# Reading an Interface One Swap at a Time: A Minibinder Against a CENP-V/GFA Domain Protein

The target is a CENP-V/GFA domain-containing protein from the mold Aspergillus. Proteins of this family typically hold zinc through conserved cysteines.

Target sequence: MPVHGASFPFQGGCACGSIRYQVEAPPLIVHCCHCTDCQRETGSAFALNMLIESEYVKVLAGAEQQVITAPSDREPGQQILRCAKCYVAIRSFYPDHGPFLSFIRVGTLDQPRVVTPDIHLFVRSKVPWISLPDGVLKKEELYCIEEVWPDQSIMRRKAILPKVAAYYYEKGKESLANA

The binder is a helical miniprotein of 74 residues.

Starting binder: MKKKRKIVKDKLIIQIEDNDDDEDLEAIIEAFDEAFDAGLLDQIDLDILEAAIENMNDPKQREKLLEYIASRRR

In silico complex, binder last:
Amino acid sequence: MPVHGASFPFQGGCACGSIRYQVEAPPLIVHCCHCTDCQRETGSAFALNMLIESEYVKVLAGAEQQVITAPSDREPGQQILRCAKCYVAIRSFYPDHGPFLSFIRVGTLDQPRVVTPDIHLFVRSKVPWISLPDGVLKKEELYCIEEVWPDQSIMRRKAILPKVAAYYYEKGKESLANA
Amino acid sequence: MKKKRKIVKDKLIIQIEDNDDDEDLEAIIEAFDEAFDAGLLDQIDLDILEAAIENMNDPKQREKLLEYIASRRR
């Protein structure tokens, strides 16, 4: 963890203090994504996300979170959960796993400096003025989970897949009924 | 392609979950064949579809579909 035994639980929140959360298990993996969509979405050189099952993200204090949809490679796109008062993005869901896998913005942790990327994605579009450490895993675009994730994280992901399938069964029935 | 891929995956999940007999199973395999031939199923789609298959009641149908998918992944 990160995948090598980083301490938990982690706590974090938005900028204004309205949202407080706790991460109650070790991360599945920590992504640093250099794709141009992430650059635009964050207004920065990359997006740094901690991936974890949503069941392990506890809201300790929270004003309403605003959910917005951003375009992504898969329908219906990225769902971004932001503080409704200060608009800091806390976490995202992607269609790949629906609401069952959280992509937590590492910058919203109370101690973001203790969380380092396990892998850098889409380095083909990395800004040229950032240098990456020699030993970190780097991919030109995406990767195969089975080749990259630790065994424990692979098993944890497999445990949520039935929930994802059930979720898309219900969504699929709604979509076909409305077509 | 995004919308077409989603529609195909959604239909396959429904067919798998609503499956009752051998005729349904053959229809599912035909739908998989069409989707594979058209390049409409990626690895994430297949992981979700396999999770749906694992919940099927009939172990022989479950095994047959899992073997079929394994043969196509190569």

The site has two parts. One is helical: the target's Arg157, Leu161, Pro162, Val164, Ala165, Tyr168, Tyr169, Gly172, Lys173, Ser175 and Leu176, a mostly greasy strip with two aromatic rings and positive charges. The other is formed by loops carrying Asp73, Arg74, Glu75 and Asp96, where charge dominates.

In the starting model, the binder's helix 1 lay along the tyrosines, while helix 3 and the loop before it reached Arg74, Arg157 and the strip around Leu161. Every structure here, and every change in binding, is a computer model's prediction; nothing was measured in a lab.

Each mutant below was built on the best design so far, the current lead, and compared with it.

## Where helix 1 meets Tyr169 and helix 3 meets Arg74

The first mutant combined two swaps, glutamate 17 to valine and isoleucine 44 to serine. Glu17, on helix 1, had rested against the target's Tyr169; Ile44, at the start of helix 3, had sat against Arg74 and Asp96. The pair was predicted to diminish binding greatly, and the starting design stayed in the lead. The model did not settle on a dependable arrangement, so the new contacts can't be read. Serine is smaller and more polar than isoleucine, which may have cost greasy contact, but the two swaps can't be separated here.

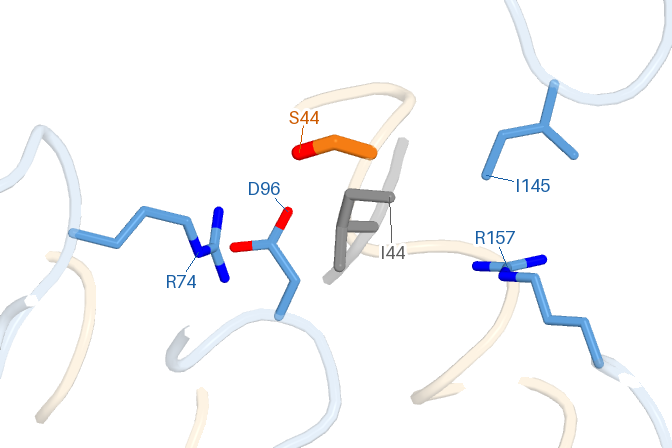
Close-up of isoleucine 44 to serine, with the old side chain gray, the new one orange and the target's Arg74, Asp96, Ile145 and Arg157 blue; the mutant is laid onto the earlier design's pose. Only one of the repeated predictions is pictured each time, with dashes for its possible hydrogen bonds; the text follows the consensus of the predictions, so the two can differ.

The next mutant changed position 44 alone, isoleucine to threonine, again replacing the side chain that lay against Arg74 and Asp96. Binding was predicted to diminish, and the lead did not change. Thr44 made only slight contact with those two target residues, and the binder's Lys3 lost its touch on Glu75. Threonine is smaller and more polar than isoleucine, so it probably covered less of this patch.

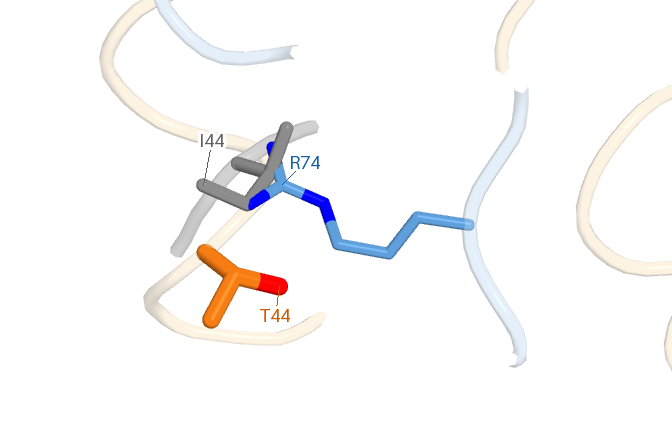
Close-up of isoleucine 44 to threonine beside the target's Arg74, with the old binder laid onto the new pose.

Then came glutamate 17 to lysine, at the helix 1 position that rested against Tyr169. This swap was predicted to boost binding, and it became the current lead. Lys17 still lay against Tyr169, so the list of contacts alone doesn't explain the gain. One plausible reason is charge: a positive group tends to sit more comfortably beside an electron-rich aromatic ring than a negative one does.

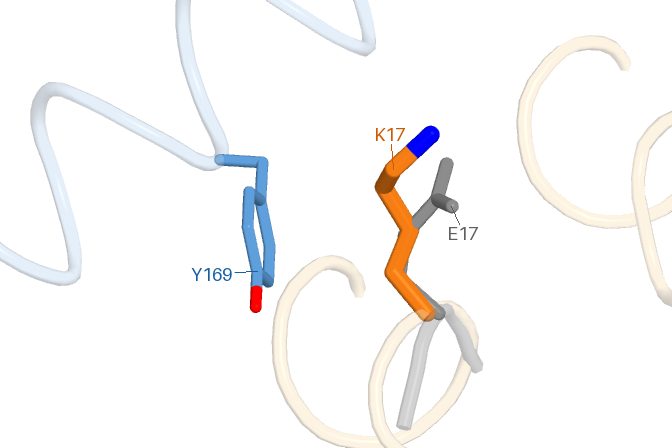
Close-up of glutamate 17 to lysine beside the target's Tyr169.

## Asp18, Ala51 and the edge of helix 1

Another mutant paired aspartate 18 to glutamine with alanine 51 to glycine. Asp18 had hydrogen-bonded to Tyr169, touched its side chain and formed a salt bridge with Lys173. Ala51, on helix 3, had sat against Leu161 and Pro162. Binding was predicted to stay about the same, so the lead was kept. Gln18 only grazed Tyr169, and Gly51 made slight contact with Leu161, Pro162 and Ala165. Elsewhere Ile44 regained Arg74, Asp47 reached Leu161 and Ile48 reached Tyr168. Those gains may have offset the lost charge pairing.

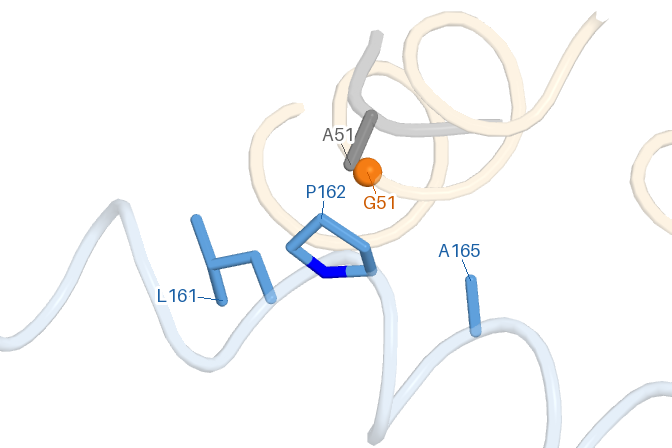
Close-up of alanine 51 to glycine beside the target's Leu161, Pro162 and Ala165.

Two more helix 1 positions changed together: lysine 6 to threonine and aspartate 10 to leucine. Lys6 had lain against Glu75, and Asp10 against Gly172. The pair was predicted to boost binding and was carried forward as the current lead. Thr6 kept only a light touch on Glu75, whereas Leu10 met both Tyr168 and Gly172. A greasy side chain suits an aromatic neighbor better than a charged one, which may account for the gain, though this mutant can't say how much each swap gave.

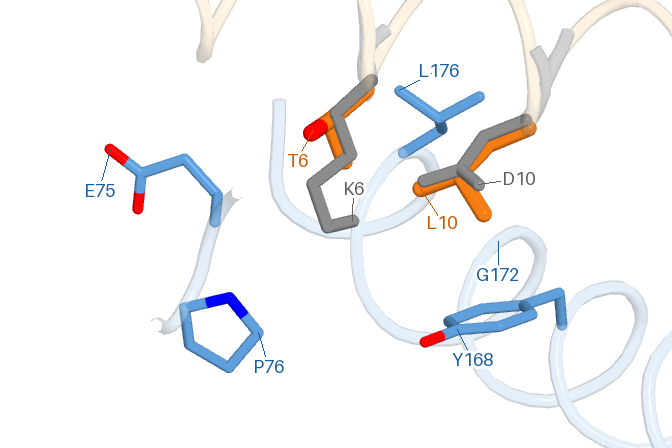
Close-up of lysine 6 to threonine and aspartate 10 to leucine, with the target's Glu75, Pro76, Tyr168, Gly172 and Leu176.

## The isoleucines at 13 and 44

Isoleucine 13 to valine and isoleucine 44 to methionine were tried together. Ile13 had touched both Tyr168 and Tyr169; Ile44 had touched Asp96. Binding was predicted to diminish greatly, and the lead stood. Val13 kept Tyr169 but lost Tyr168. Met44 still met Asp96 and added the target's Ile145, while Lys3 dropped its contact with Glu75. Valine's smaller side chain may explain the lost tyrosine contact, but these modest changes don't account for so large a fall.

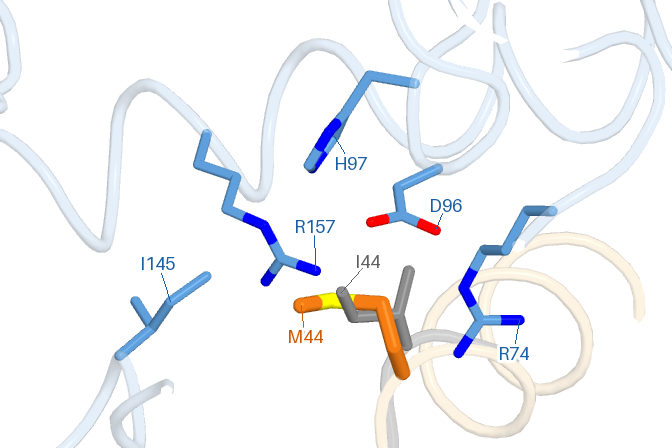
Close-up of isoleucine 44 to methionine, with the target's Arg74, Asp96, His97, Ile145 and Arg157.

## Acidic residues facing Arg74 and Arg157

Next, aspartate 42 to glutamate was joined with aspartate 47 to valine. Asp42, in the loop before helix 3, had formed a salt bridge with Arg74; Asp47, on helix 3, had formed one with Arg157. This mutant, too, was predicted to diminish binding greatly and was set aside. The model gave no trustworthy pose from which to read contacts. Valine has no charge to offer Arg157, a likely part of the loss. Glutamate keeps the negative charge, so its share is harder to judge.

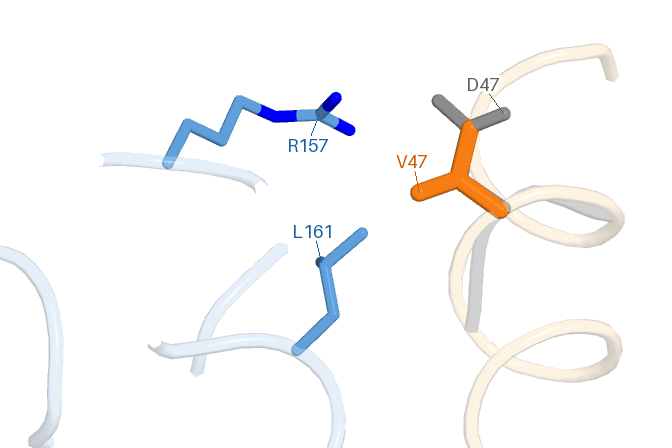
Close-up of aspartate 47 to valine, with the target's Arg157 and Leu161; the mutant is laid onto the earlier design's pose.

Aspartate 45 to leucine was made alone. Asp45, on helix 3, had its own salt bridge with Arg74. The prediction was a large drop in binding, leaving the lead as it was. Leu45 made no lasting contact with the target. Lys2 also lost its hydrogen bond to the backbone of Ser72 and its touch on Asp73, and Lys9 no longer sat near Arg74. An uncharged leucine can't pair with arginine, which is the simplest reading of the loss.

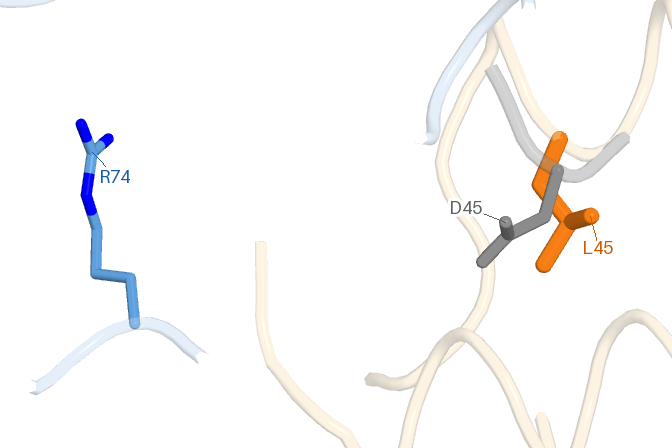
Close-up of aspartate 45 to leucine beside the target's Arg74.

## The N-terminal end of the binder

Lysine 2 to alanine tested the loop ahead of helix 1. Lys2 had hydrogen-bonded to the backbone of Ser72 and lain against Asp73 and Arg74. Binding was predicted to hold about level, and the swap was not kept. Ala2 still touched Asp73 and Arg74 but lost the hydrogen bond, which suggests that this bond contributed little in the model.

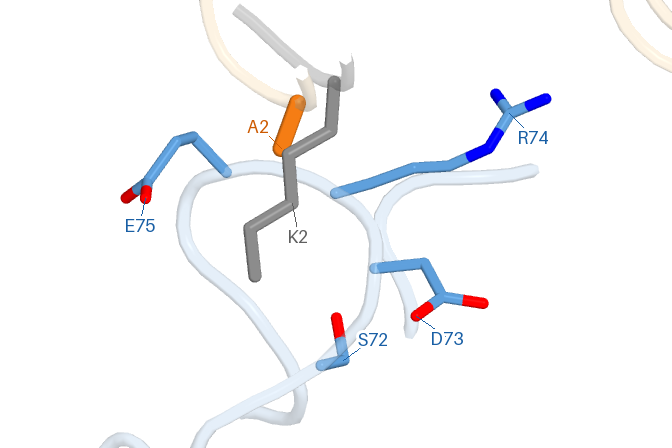
Close-up of lysine 2 to alanine, with the target's Ser72, Asp73, Arg74 and Glu75.

The same position returned in a pair: lysine 2 to leucine with lysine 9 to phenylalanine. Lys2 had the contacts just described, and Lys9 sat close to Arg74, positive charge near positive charge. Together the swaps were predicted to boost binding, and the mutant became the current lead. Leu2 only skimmed Glu75 and Ser175, while Phe9 lay against Tyr168. Thr6 gained a hydrogen bond to Glu75 and Ile44 regained Arg74, though Ile13 lost Tyr168. Trading a repelled charge for an aromatic ring beside a tyrosine is a likely source of the gain, but Phe9 was never tested without Leu2.

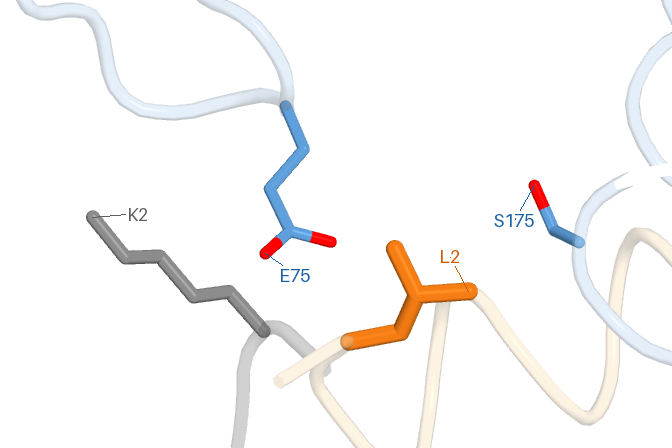
Close-up of lysine 2 to leucine, with the target's Glu75 and Ser175 and the old binder laid onto the new pose.

## Back to Asp18 and the loop at 42

Aspartate 18 to glutamate lengthened the side chain that hydrogen-bonded to Tyr169, touched it and formed a salt bridge with Lys173. No real change in binding was predicted, and the lead stayed put. Glu18 kept all of those contacts, and Lys3 gained a hydrogen bond to the backbone of Ser72. Both acids carry the same charge, which fits the level result.

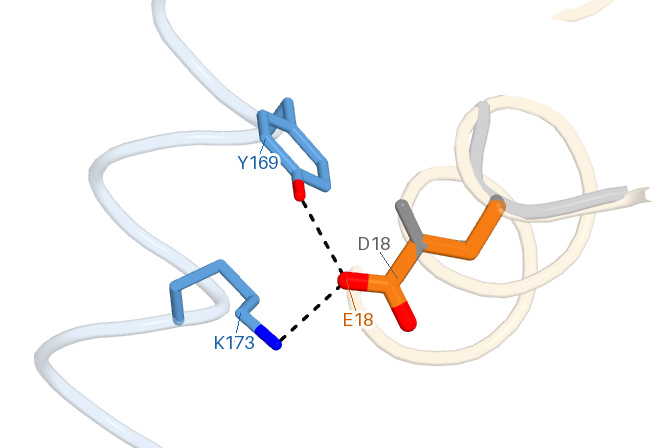
Close-up of aspartate 18 to glutamate, with the target's Tyr169 and Lys173.

Aspartate 42 to leucine was then combined with alanine 51 to leucine. Asp42 had its salt bridge with Arg74, and Ala51 sat against Leu161 and Pro162. This pair was predicted to diminish binding greatly and went no further. Leu42 found no stable partner on the target, and Leu51 kept Leu161 but lost Pro162. Losing a charge opposite Arg74 probably hurt, and the bulkier leucine at 51 may have fitted poorly; the mutant can't apportion the blame.

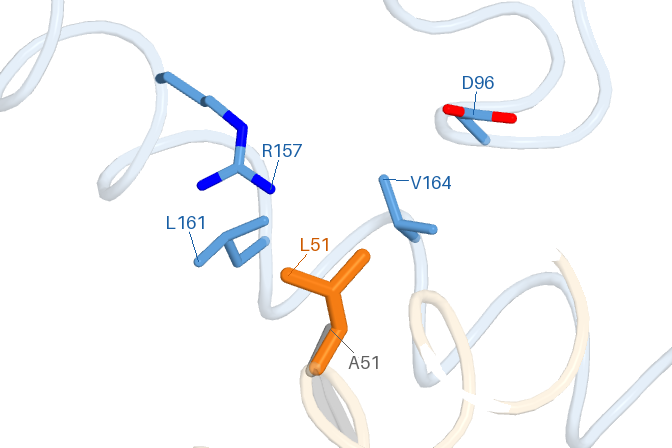
Close-up of alanine 51 to leucine, with the target's Asp96, Arg157, Leu161 and Val164 and the old binder laid onto the new pose.

## Position 44 again, with the outer helix

Isoleucine 44 to asparagine came with glutamate 63 to glutamine. Ile44 had touched Arg74 and Asp96, while Glu63, on helix 4, had no lasting contact with the target. Binding was predicted to diminish, so the lead remained. Asn44 gained a hydrogen bond to Asp96 but lost Arg74, and Gln63 stayed out of contact. Leu2 reached Glu75, and Lys3 and Thr6 formed hydrogen bonds to the backbones of Ser72 and Glu75. Against that, Asp42 lost its salt bridge with Arg74, and Ala51 lost Pro162. The new polar contacts apparently did not repay what was lost.

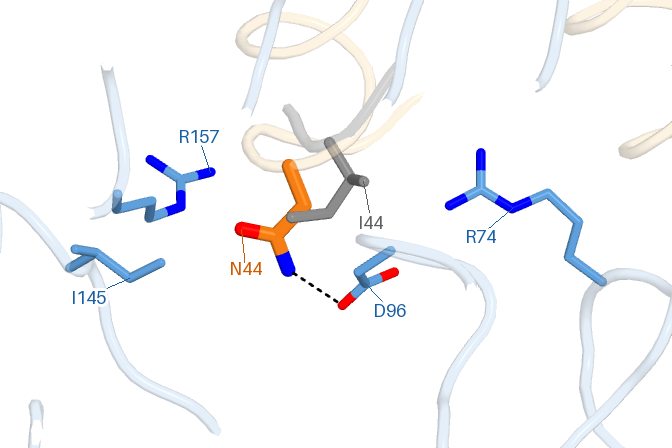
Close-up of isoleucine 44 to asparagine, with the target's Arg74, Asp96, Ile145 and Arg157.

Aspartate 18 to glutamate was then repeated, this time with serine 71 to tyrosine. Asp18 had its usual contacts with Tyr169 and Lys173; Ser71, on helix 4, touched nothing on the target. Predicted binding was again about the same, and the lead was retained. Glu18 kept the hydrogen bond, the contact and the salt bridge, and Tyr71 found no partner either. A residue that stays clear of the target would be expected to matter little.

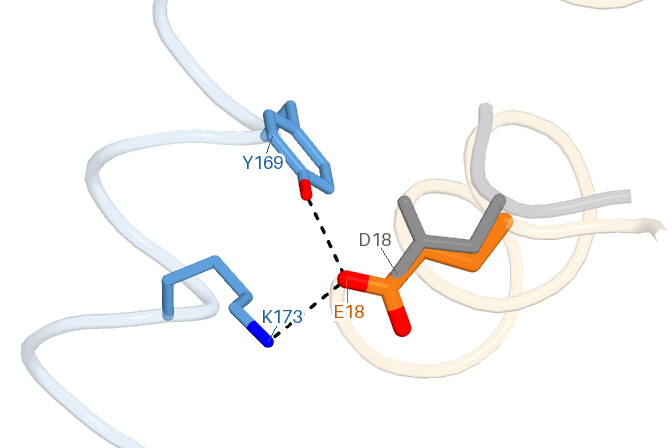
Close-up of aspartate 18 to glutamate, from the mutant that also changed position 71, with the target's Tyr169 and Lys173.

## A larger side chain at 14, and position 42 once more

Isoleucine 14 to phenylalanine was paired with aspartate 42 to tryptophan. Ile14 had lain against Tyr169, Gly172 and Lys173, and Asp42 had its salt bridge with Arg74. The combination was predicted to diminish binding and was dropped. Phe14 kept its old contacts and added Leu176. Trp42 touched Asp73 instead of pairing with Arg74. Leu2 and Leu10 gained Ser175 and Leu176, but Asp18 lost its salt bridge with Lys173 and Ile44 lost Arg74. More greasy contact seems not to have made up for the missing charge pairs.

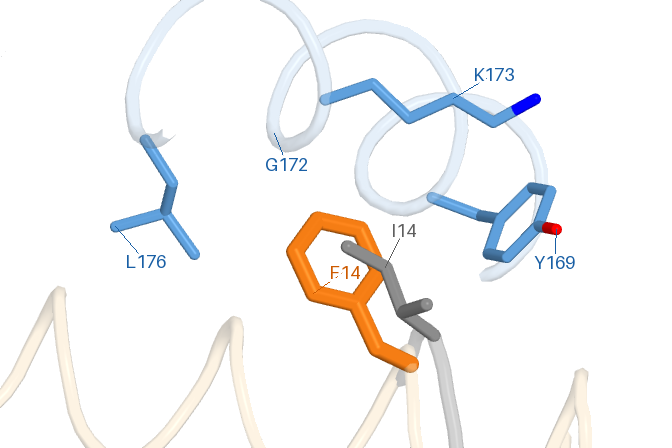
Close-up of isoleucine 14 to phenylalanine, with the target's Tyr169, Gly172, Lys173 and Leu176.

## Single swaps along helix 3 and helix 1

Isoleucine 44 to asparagine was also made by itself, replacing the contacts with Arg74 and Asp96. It was predicted to diminish binding, and the lead held. Asn44 again hydrogen-bonded to Asp96 and lost Arg74. Lys3 gained a hydrogen bond to the backbone of Ser72 and a touch on Asp73, while Thr6 lost its bond to Glu75. So asparagine at 44 is enough for a loss without any change at 63, probably because a polar side chain replaces a greasy one.

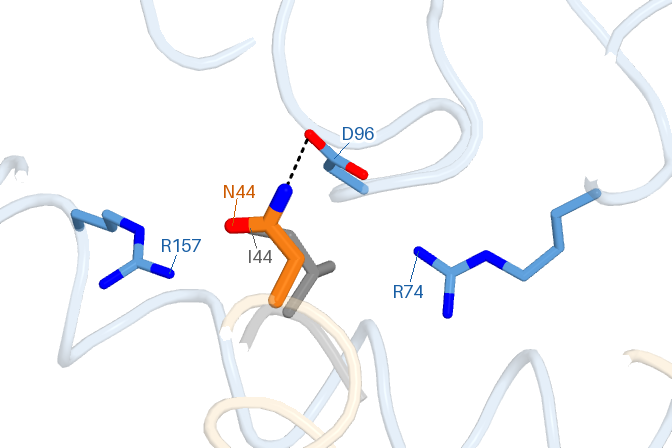
Close-up of isoleucine 44 to asparagine made alone, with the target's Arg74, Asp96 and Arg157.

Isoleucine 48 to methionine changed a helix 3 residue that rested against Val164 and Ala165. Binding was predicted to diminish, and the swap was not adopted. Met48 kept Val164 and reached Tyr168 but lost Ala165. Both side chains are greasy, so shape is the likelier issue: the longer, more flexible methionine may fit less snugly here.

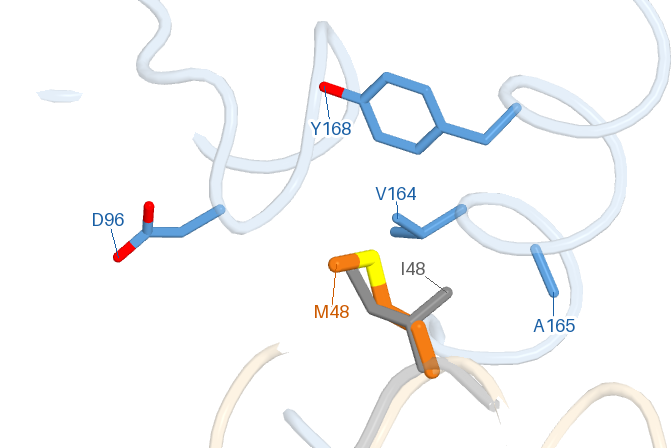
Close-up of isoleucine 48 to methionine, with the target's Asp96, Val164, Ala165 and Tyr168.

Leucine 10 to glycine removed the side chain that met Tyr168 and Gly172. The model predicted a large loss of binding, and the lead was unchanged. Gly10 left only faint contact with those two residues. Arg5 gained a hydrogen bond from its backbone to Glu75, Thr6 touched Tyr168 and Ile7 touched Ser175, but Ile44 lost Arg74. Glycine has no greasy side chain to offer, and it also tends to loosen helices; either could contribute.

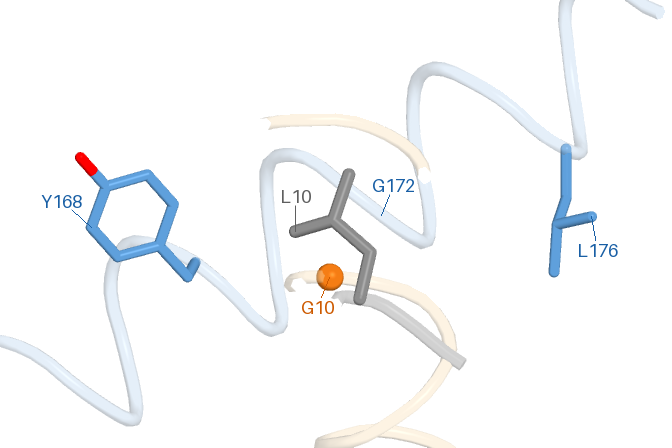
Close-up of leucine 10 to glycine, with the target's Tyr168, Gly172 and Leu176.

## The best design

The overall best was the mutant that introduced Leu2 and Phe9, which also carried Thr6, Leu10 and Lys17 from earlier leads. Its binding is predicted to be far stronger than the starting design's.

Final binder: MLKKRTIVFLKLIIQIKDNDDDEDLEAIIEAFDEAFDAGLLDQIDLDILEAAIENMNDPKQREKLLEYIASRRR

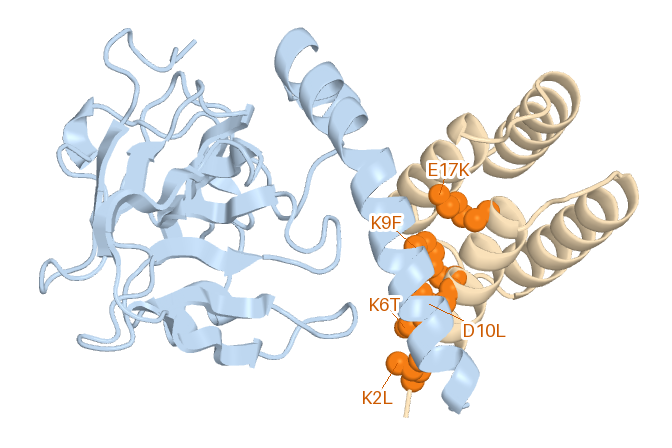
The whole final complex, with the target pale blue, the binder pale orange and the side chains that differ from the start shown as orange spheres.

## What this target wants from a binder

Along the target's tyrosine-bearing helix, the predictions favor a mostly greasy helix 1. Leucine at 10 has the firmest support, since cutting it back to glycine was costly. Phenylalanine at 9 looks favorable beside Tyr168, though it was tested only with leucine at 2. Lysine at 17 suits Tyr169 better than glutamate. At 18, aspartate and glutamate look interchangeable.

On helix 3, keep isoleucine at 44: threonine and asparagine each lowered predicted binding alone, and serine and methionine did no better in company. Isoleucine at 48 was also preferred to methionine.

Facing the arginines, the predictions favor acids. Aspartate at 45, opposite Arg74, has the clearest case. Aspartates at 42 and 47 probably matter too, but they were changed only alongside other residues.

Avoid uncharged side chains opposite Arg74 and Arg157, and polar ones at 44. Don't count on a new hydrogen bond or an extra greasy contact to repay a lost one. Position 2 looks forgiving, and positions 63 and 71, which stay off the target, offer little to gain.